Minibinder design against an Actinomycetes DUF2384 protein

A tryptophan at the very end of the chain marked the binding site on the target, a DUF2384 domain-containing protein from Actinomycetes. The starting binder, a helical miniprotein of 63 residues, met that tryptophan, a loop and several helices. Nothing was measured at the bench: all structures and outcomes were computed.

Target sequence: MARSRQATENVRRALERDHGLLTEAEADALLGDQPRAGLVGVLRDGELRYPGFQCAGAGILSVMAPLLELARANGWDDSNVALWLFSPITSFGGSDRPMDHLDDAKALLAVAKDSFEAEW

Starting binder sequence: GVDLEKILKILKKYKKKMKEYLKKYPEFKDDFDYILLQNISPEIKEYNLTKEQKKELKKRLLS

Predicted structure:
Amino acid sequence: MARSRQATENVRRALERDHGLLTEAEADALLGDQPRAGLVGVLRDGELRYPGFQCAGAGILSVMAPLLELARANGWDDSNVALWLFSPITSFGGSDRPMDHLDDAKALLAVAKDSFEAEW
Amino acid sequence: GVDLEKILKILKKYKKKMKEYLKKYPEFKDDFDYILLQNISPEIKEYNLTKEQKKELKKRLLS
Repeated sequence: MARSRQATENVRRALERDHGLLTEAEADALLGDQPRAGLVGVLRDGELRYPGFQCAGAGILSVMAPLLELARANGWDDSNVALWLFSPITSFGGSDRPMDHLDDAKALLAVAKDSFEAEW
Repeated sequence: GVDLEKILKILKKYKKKMKEYLKKYPEFKDDFDYILLQNISPEIKEYNLTKEQKKELKKRLLS
């Protein structure tokens, strides 16, 4: 499998443009007592930032914690998850992204399991 | 057995859709193959292919 380092930088740029990035302080305010491990983080100039797609109102989308738990159990880092969320996937017809289905936790987590556990 | 030509036709259709999507994000042009393979894996899982068949399919899809 090709390395994801260049994709990491590219997905951070795209997420910043499309959704903005929260600072650590802004993310902490939304998390309350929840761990930061429940958010996808990306590096910007060596500092963690948190793309805005995972936020709804005053909180964090509830699907994010189980999604990231599943990803980490399978050795996927945050950048790989971010790229996966951002890119069209066959399971949703090839035009929709996993990111477009964050309000359907059951469907998203099923597709995530098939994706994160697959081997080429 | 498994009809690799039929599978390849289906996957090339998704490859075309992904190319159209990534036109909005030209910064991903060097990551296209990685993204493609990562995001068709649920489809590949359904076909229950051998390692040799996966290798052949990957070669023809990315050529």

Each mutant was made from the incumbent, the best design up to that point, and compared with it. Swaps were carried forward only when a mutant became the incumbent. Residues belong to the binder unless marked as the target's.

1. Asp30→Asn changed a helix 2 residue with no steady target contact. Predicted binding was about the same, and the starting design remained the incumbent. Asn30 found no lasting partner either, suggesting that the charge here mattered little.

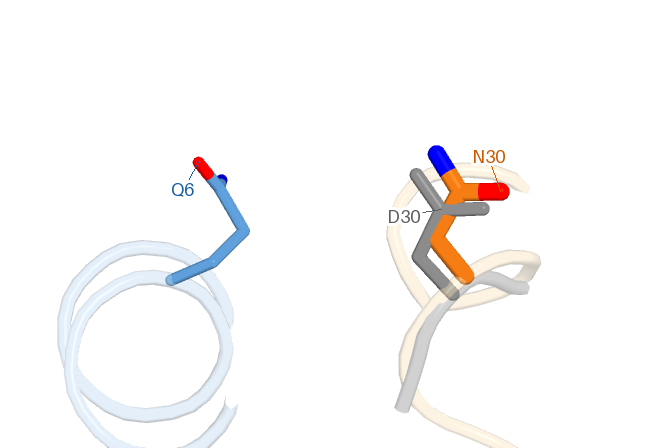
Asp30→Asn near target Gln6, with the old side chain in gray, the new one in orange and the target in blue. These views use one predicted model apiece and draw its polar contacts as dashes; the text counts only contacts that most of the models share.

2. Glu46→Gln neutralized another helix 2 residue that lacked a regular target partner. Binding was expected to increase, and this mutant became the incumbent. Gln46 made no steady contact, and Lys17 lost its hold on target Gly93 and Gly94, so the contacts did not explain the gain.

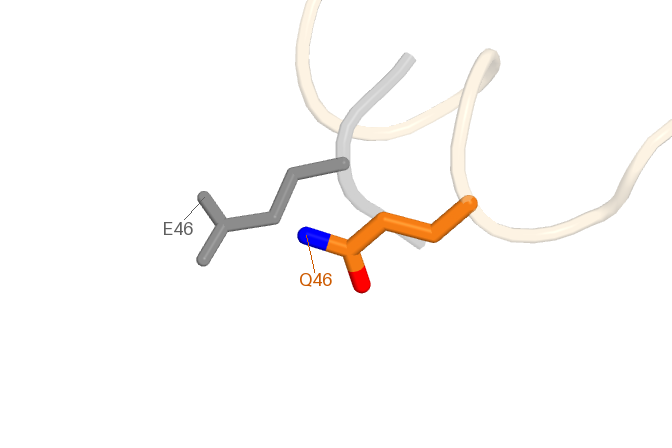
Glu46→Gln, with no target residue close enough to be drawn.

3. Lys45→Arg replaced a helix 2 lysine that formed a salt bridge with target Asp114. The mutant was predicted to stick less tightly. Arg45 kept that bridge and added another to target Glu117, but also approached target Lys113, whose like charge may have outweighed the new attraction.

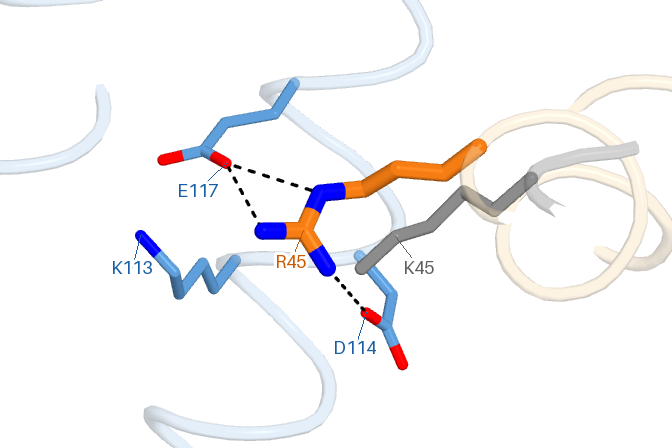
Lys45→Arg with target Lys113, Asp114 and Glu117.

4. Glu27→Ser shortened a helix 2 residue that rested against target Asn10. Judged against the incumbent, it diminished modelled binding. Ser27 hydrogen-bonded to target Asn10 through its backbone. The loss may have come from removing a negative charge near target Arg17, the glutamate's partner in the starting design.

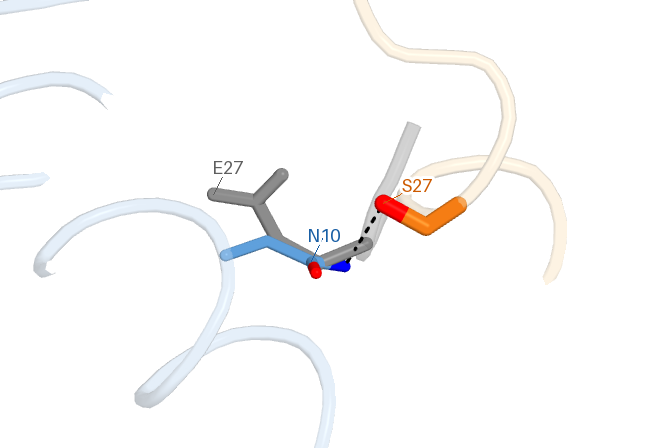
Glu27→Ser beside target Asn10, with the old binder laid onto the new pose.

5. Ile35→Trp enlarged a helix 2 residue that only grazed target Ser87. The swap conferred weaker predicted binding. Trp35 hydrogen-bonded to that serine and lay against it and target Pro88, but the bulky ring may have been hard to accommodate despite the added contacts.

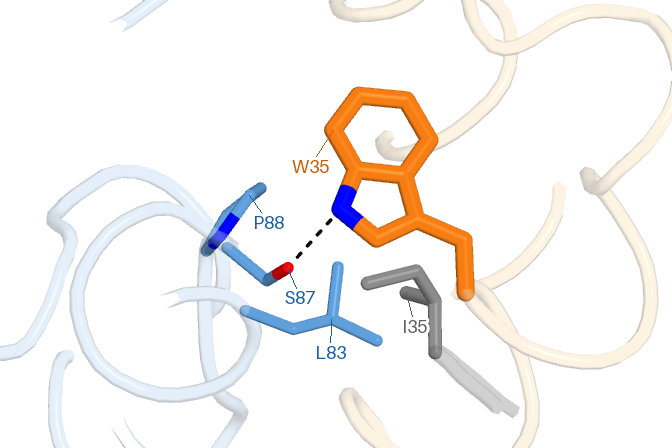
Ile35→Trp with target Leu83, Ser87 and Pro88.

6. Tyr25→His + Glu27→Gln altered a loop tyrosine, then without steady target contact, and the glutamate touching target Asn10. The pair was predicted to leave a far poorer binder than the incumbent. The mutant could not be placed reliably on the target, so its contacts were unknown, and neither swap could be blamed alone.

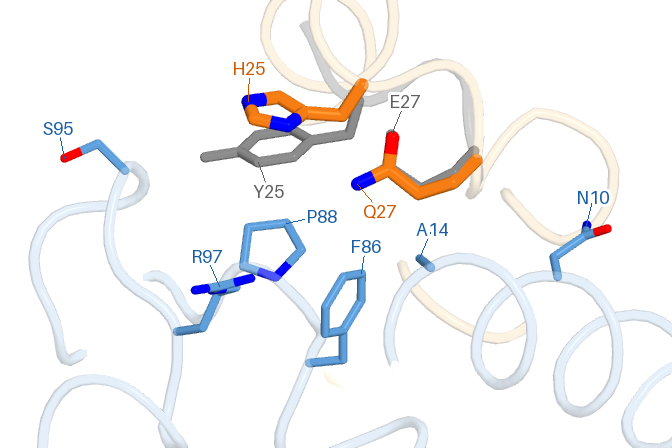
Tyr25→His + Glu27→Gln with target Asn10, Ala14, Phe86, Pro88, Ser95 and Arg97.

7. Lys58→Thr shortened a helix 3 side chain that lay against target Trp120. Binding was expected to decrease. Thr58 hardly reached the tryptophan, and Leu37 lost its backbone hydrogen bond to it. Threonine was probably too short to cover the ring as lysine had.

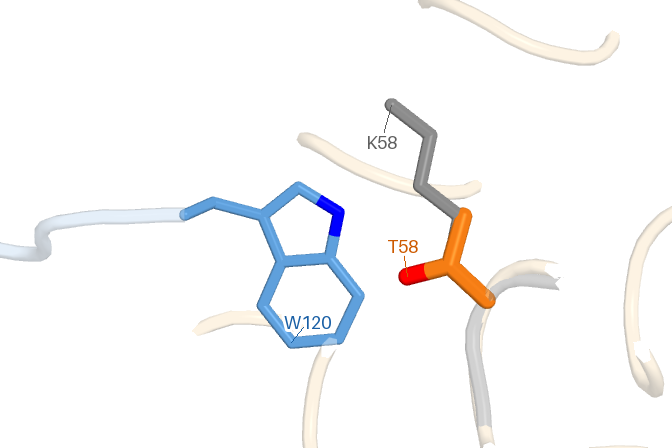
Lys58→Thr beside target Trp120, with the old binder laid onto the new pose.

8. Lys58→Ile put a branched hydrocarbon in place of the same lysine on target Trp120. This mutant was predicted to hold less tightly than the incumbent. Ile58 still touched the tryptophan, but Leu37 lost both its packing and its backbone bond there. Hydrophobic contact alone apparently could not replace lysine.

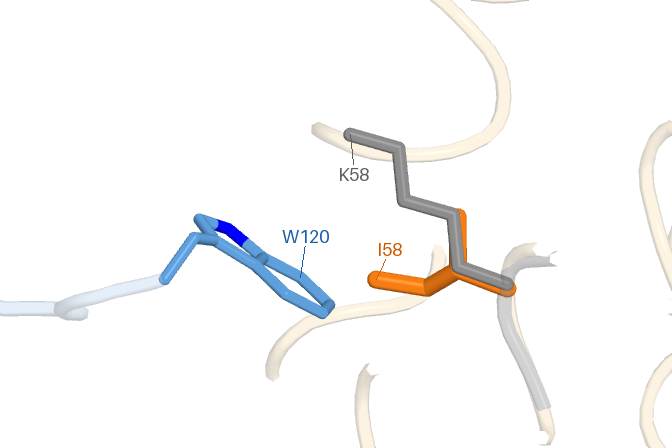
Lys58→Ile beside target Trp120, with the old binder overlaid on the new pose.

9. Tyr25→Gln + Tyr34→Phe changed the unengaged loop tyrosine and a helix 2 tyrosine that leaned on target Leu83. Computed binding weakened. Gln25 brushed target Arg17, while Phe34 contacted target Trp76, Asn80 and Leu83. In the starting design the tyrosines had hydrogen-bonded to target Asp18 and Asn80 respectively, so either hydroxyl might have been missed.

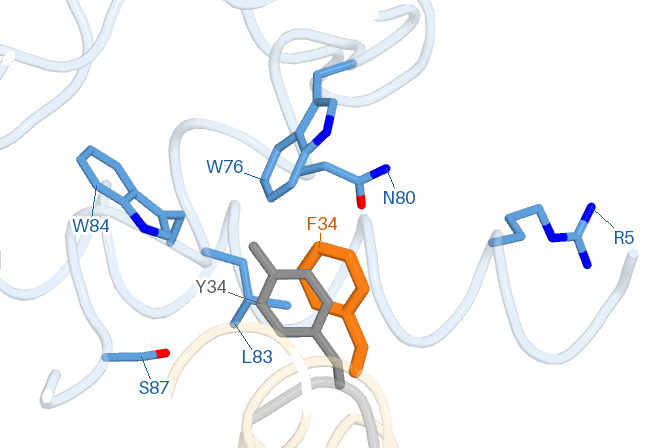
Tyr34→Phe among target residues including Trp76, Asn80, Leu83 and Trp84.

10. Lys58→Arg kept the positive charge of the residue lying on target Trp120. Relative to the incumbent, it conferred diminished predicted binding. Arg58 still lay on the tryptophan, so the contacts gave no clear cause. Taken with threonine and isoleucine, the result suggested a preference for lysine's slender chain and compact charged tip.

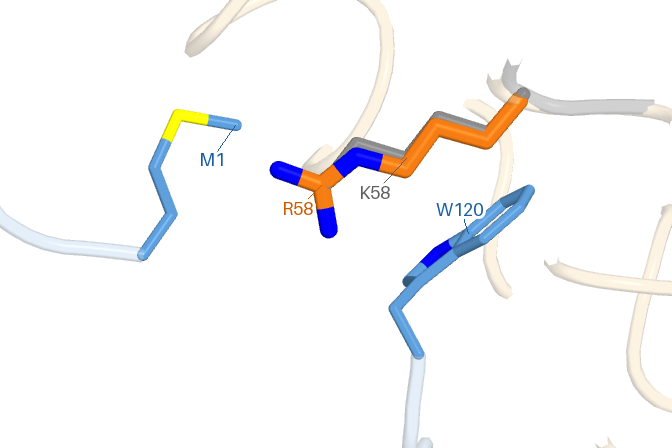
Lys58→Arg with target Met1 and Trp120, the old binder laid onto the new pose.

11. Asp31→Asn removed the charge from a helix 2 residue in glancing contact with target Ala7. It was predicted to leave a poorer binder. Asn31 settled against target Ala7 and Leu83, which did not explain the decline, though an attraction to nearby target Arg3 may have been lost.

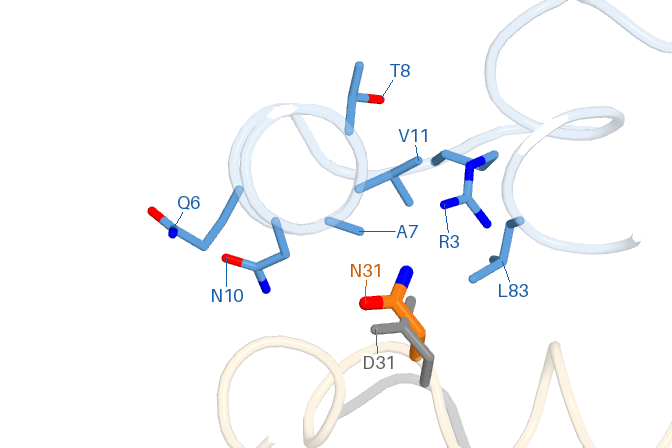
Asp31→Asn among target residues including Arg3, Ala7, Asn10 and Leu83.

12. Ile35→Met + Leu37→Asn replaced the isoleucine skimming target Ser87 and a helix 2 leucine that held target Trp120 by packing and a backbone hydrogen bond. Binding was expected to fall. Met35 rested on the serine, while Asn37 touched and hydrogen-bonded to the tryptophan. Either a looser fit at 35 or a polar group against the ring could have been responsible.

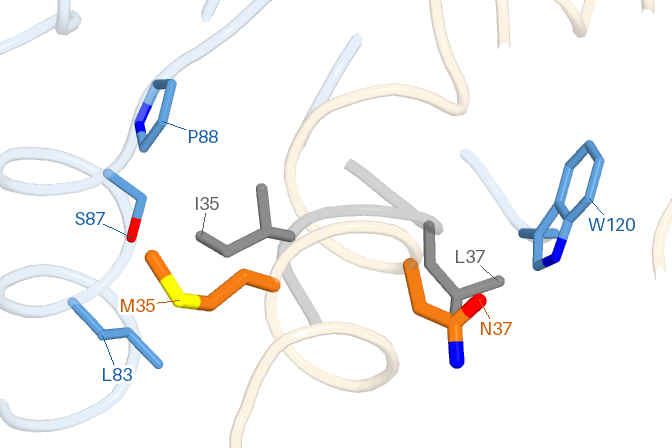
Ile35→Met + Leu37→Asn with target Leu83, Ser87, Pro88 and Trp120.

13. Ile40→Thr + Pro42→Asp changed helix 2 residues that touched target Trp120 and Asp114 respectively. The mutant was predicted to stick more tightly and became the incumbent. Thr40 hydrogen-bonded to target Trp120 and met target Thr90. Asp42 hydrogen-bonded to target Thr90 and Ser91, including the serine's backbone, and lay against target Ile89, Asp114 and Ser115. Loop hydroxyls and amides suit a carboxylate, which plausibly helped, although the two swaps were not separated.

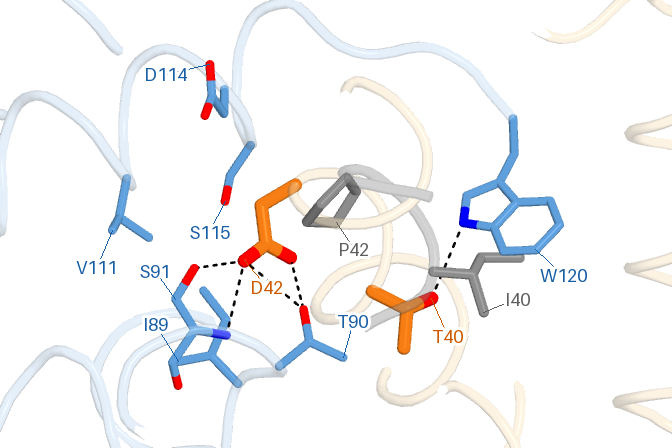
Ile40→Thr + Pro42→Asp with target residues including Thr90, Ser91, Asp114 and Trp120.

14. Ile35→Leu moved the branch point of a side chain that now rested on target Leu83. Modelled binding weakened relative to the new incumbent. Leu35 kept the contact, while Tyr21 lost its packing against target Phe86. As with tryptophan and methionine, the replacement may have fitted less well than the β-branched isoleucine.

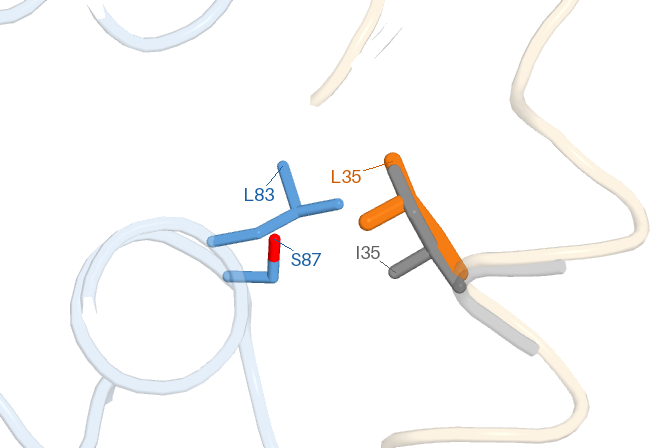
Ile35→Leu with target Leu83 and Ser87.

15. Tyr14→Asp + Thr40→Val replaced a helix 1 tyrosine that covered target Pro88, Ile89 and Thr90 and bonded to the proline's backbone, along with the threonine that touched target Thr90 and bonded to target Trp120. The pair conferred greatly diminished predicted binding. Asp14 retained only target Thr90, and Val40 scarcely reached either of the threonine's partners. Losing the aromatic cover, the hydrogen bonds or both was the likely cause.

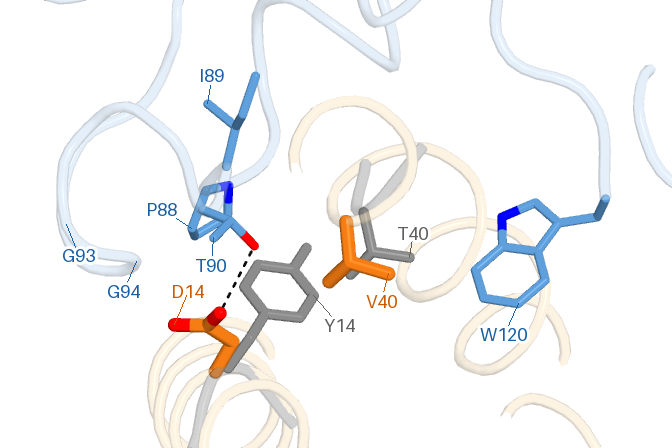
Tyr14→Asp + Thr40→Val with target residues including Pro88, Ile89, Thr90 and Trp120.

16. Asp42→Phe substituted a ring for the carboxylate bonded to target Thr90 and Ser91. It was predicted to leave a far poorer binder. Phe42 touched target Ser91 and Asp114 without hydrogen bonding, and Asn39 lost its bond to the backbone of target Trp84. The position appeared to reward hydrogen-bond acceptors over hydrophobic bulk.

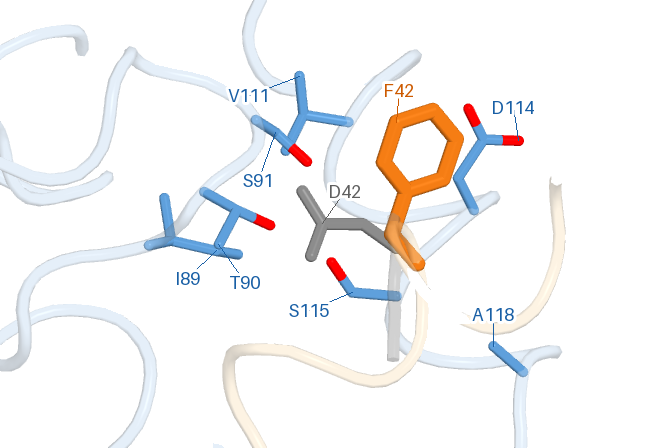
Asp42→Phe among target residues including Ile89, Thr90, Ser91 and Asp114.

17. Glu27→Arg reversed the charge of a residue that now formed a salt bridge with target Arg17, besides packing and backbone bonding with target Asn10. Binding was expected to drop sharply. No dependable arrangement of the complex emerged. Repulsion from target Arg17 was a plausible cause, consistent with the decline of every mutant lacking this glutamate.

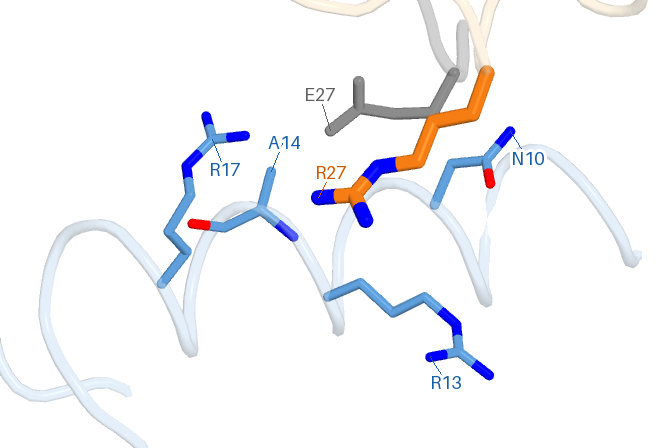
Glu27→Arg with target Asn10, Arg13, Ala14 and Arg17.

18. Leu37→Ile reshaped the residue that lay against target Trp120 and bonded to it through the backbone. The mutant was predicted to stick far more tightly and became the incumbent. Ile37 kept both interactions. Elsewhere, Asp31 gained a salt bridge with target Arg3, and Tyr14 and Glu27 added packing while Tyr21 and Phe28 lost some. The local contacts did not explain so large a gain, though the new branching may have reseated helix 2.

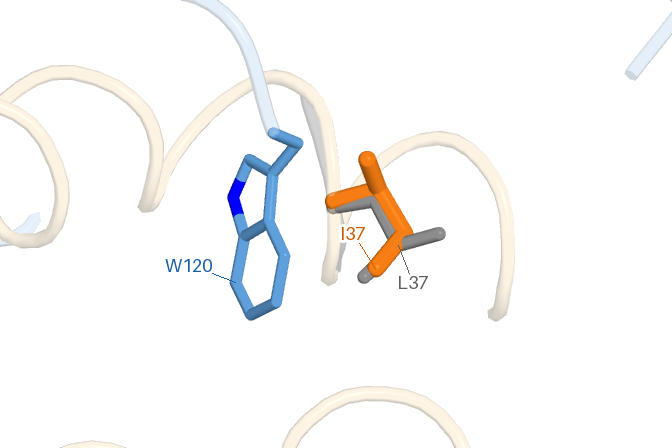
Leu37→Ile beside target Trp120.

The best design overall was mutant 18, which carried Leu37→Ile + Ile40→Thr + Pro42→Asp + Glu46→Gln. It was predicted to bind far better than the starting design, and its interface was modelled with confidence. In this complex Gln46 did have a partner, hydrogen-bonding to target Asp114.

Final binder sequence: GVDLEKILKILKKYKKKMKEYLKKYPEFKDDFDYILIQNTSDEIKQYNLTKEQKKELKKRLLS

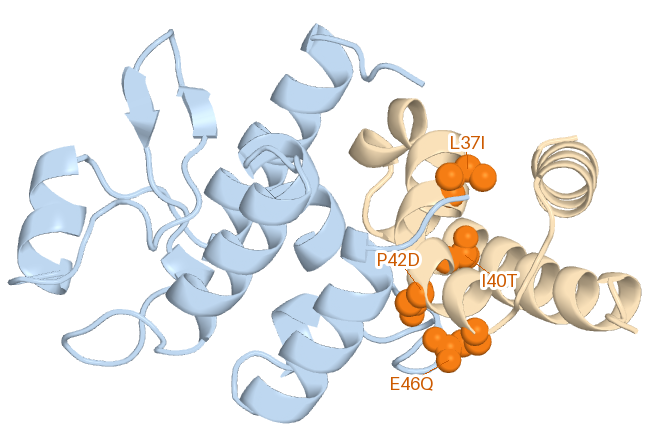
The whole final complex, with the target in pale blue, the binder in pale orange and the side chains that differ from the start as orange spheres.

Around target Trp120, the predictions favored isoleucine at 37 and lysine at 58, with Leu11, Ile44, Lys54 and Leu57 completing the enclosure. Threonine at 40 supplied a small hydrogen-bonding side chain, although that position was only ever changed alongside another.

Along the target loop from Ser87 to Gly94, they favored hydrogen bonding: aspartate at 42 for target Thr90 and Ser91, and probably tyrosine at 14 over target Pro88. Asn39 and Tyr21 also bonded to the target backbone in this region but were never varied. Facing the target's helices, the preferred residues were acids at 27 and 31, near target Arg17 and Arg3, isoleucine at 35 against target Leu83, and lysine at 45 beside target Asp114 and Glu117. Support for the tyrosines at 25 and 34 came only from paired swaps.

The predictions argued against removing the negative charge at 27 or 31, placing large rings at 35 or 42, and treating similar residues as interchangeable, whether arginine for lysine at 45 and 58 or leucine for isoleucine at 35 and 37. They favored a close match of shape and charge over simply adding contacts.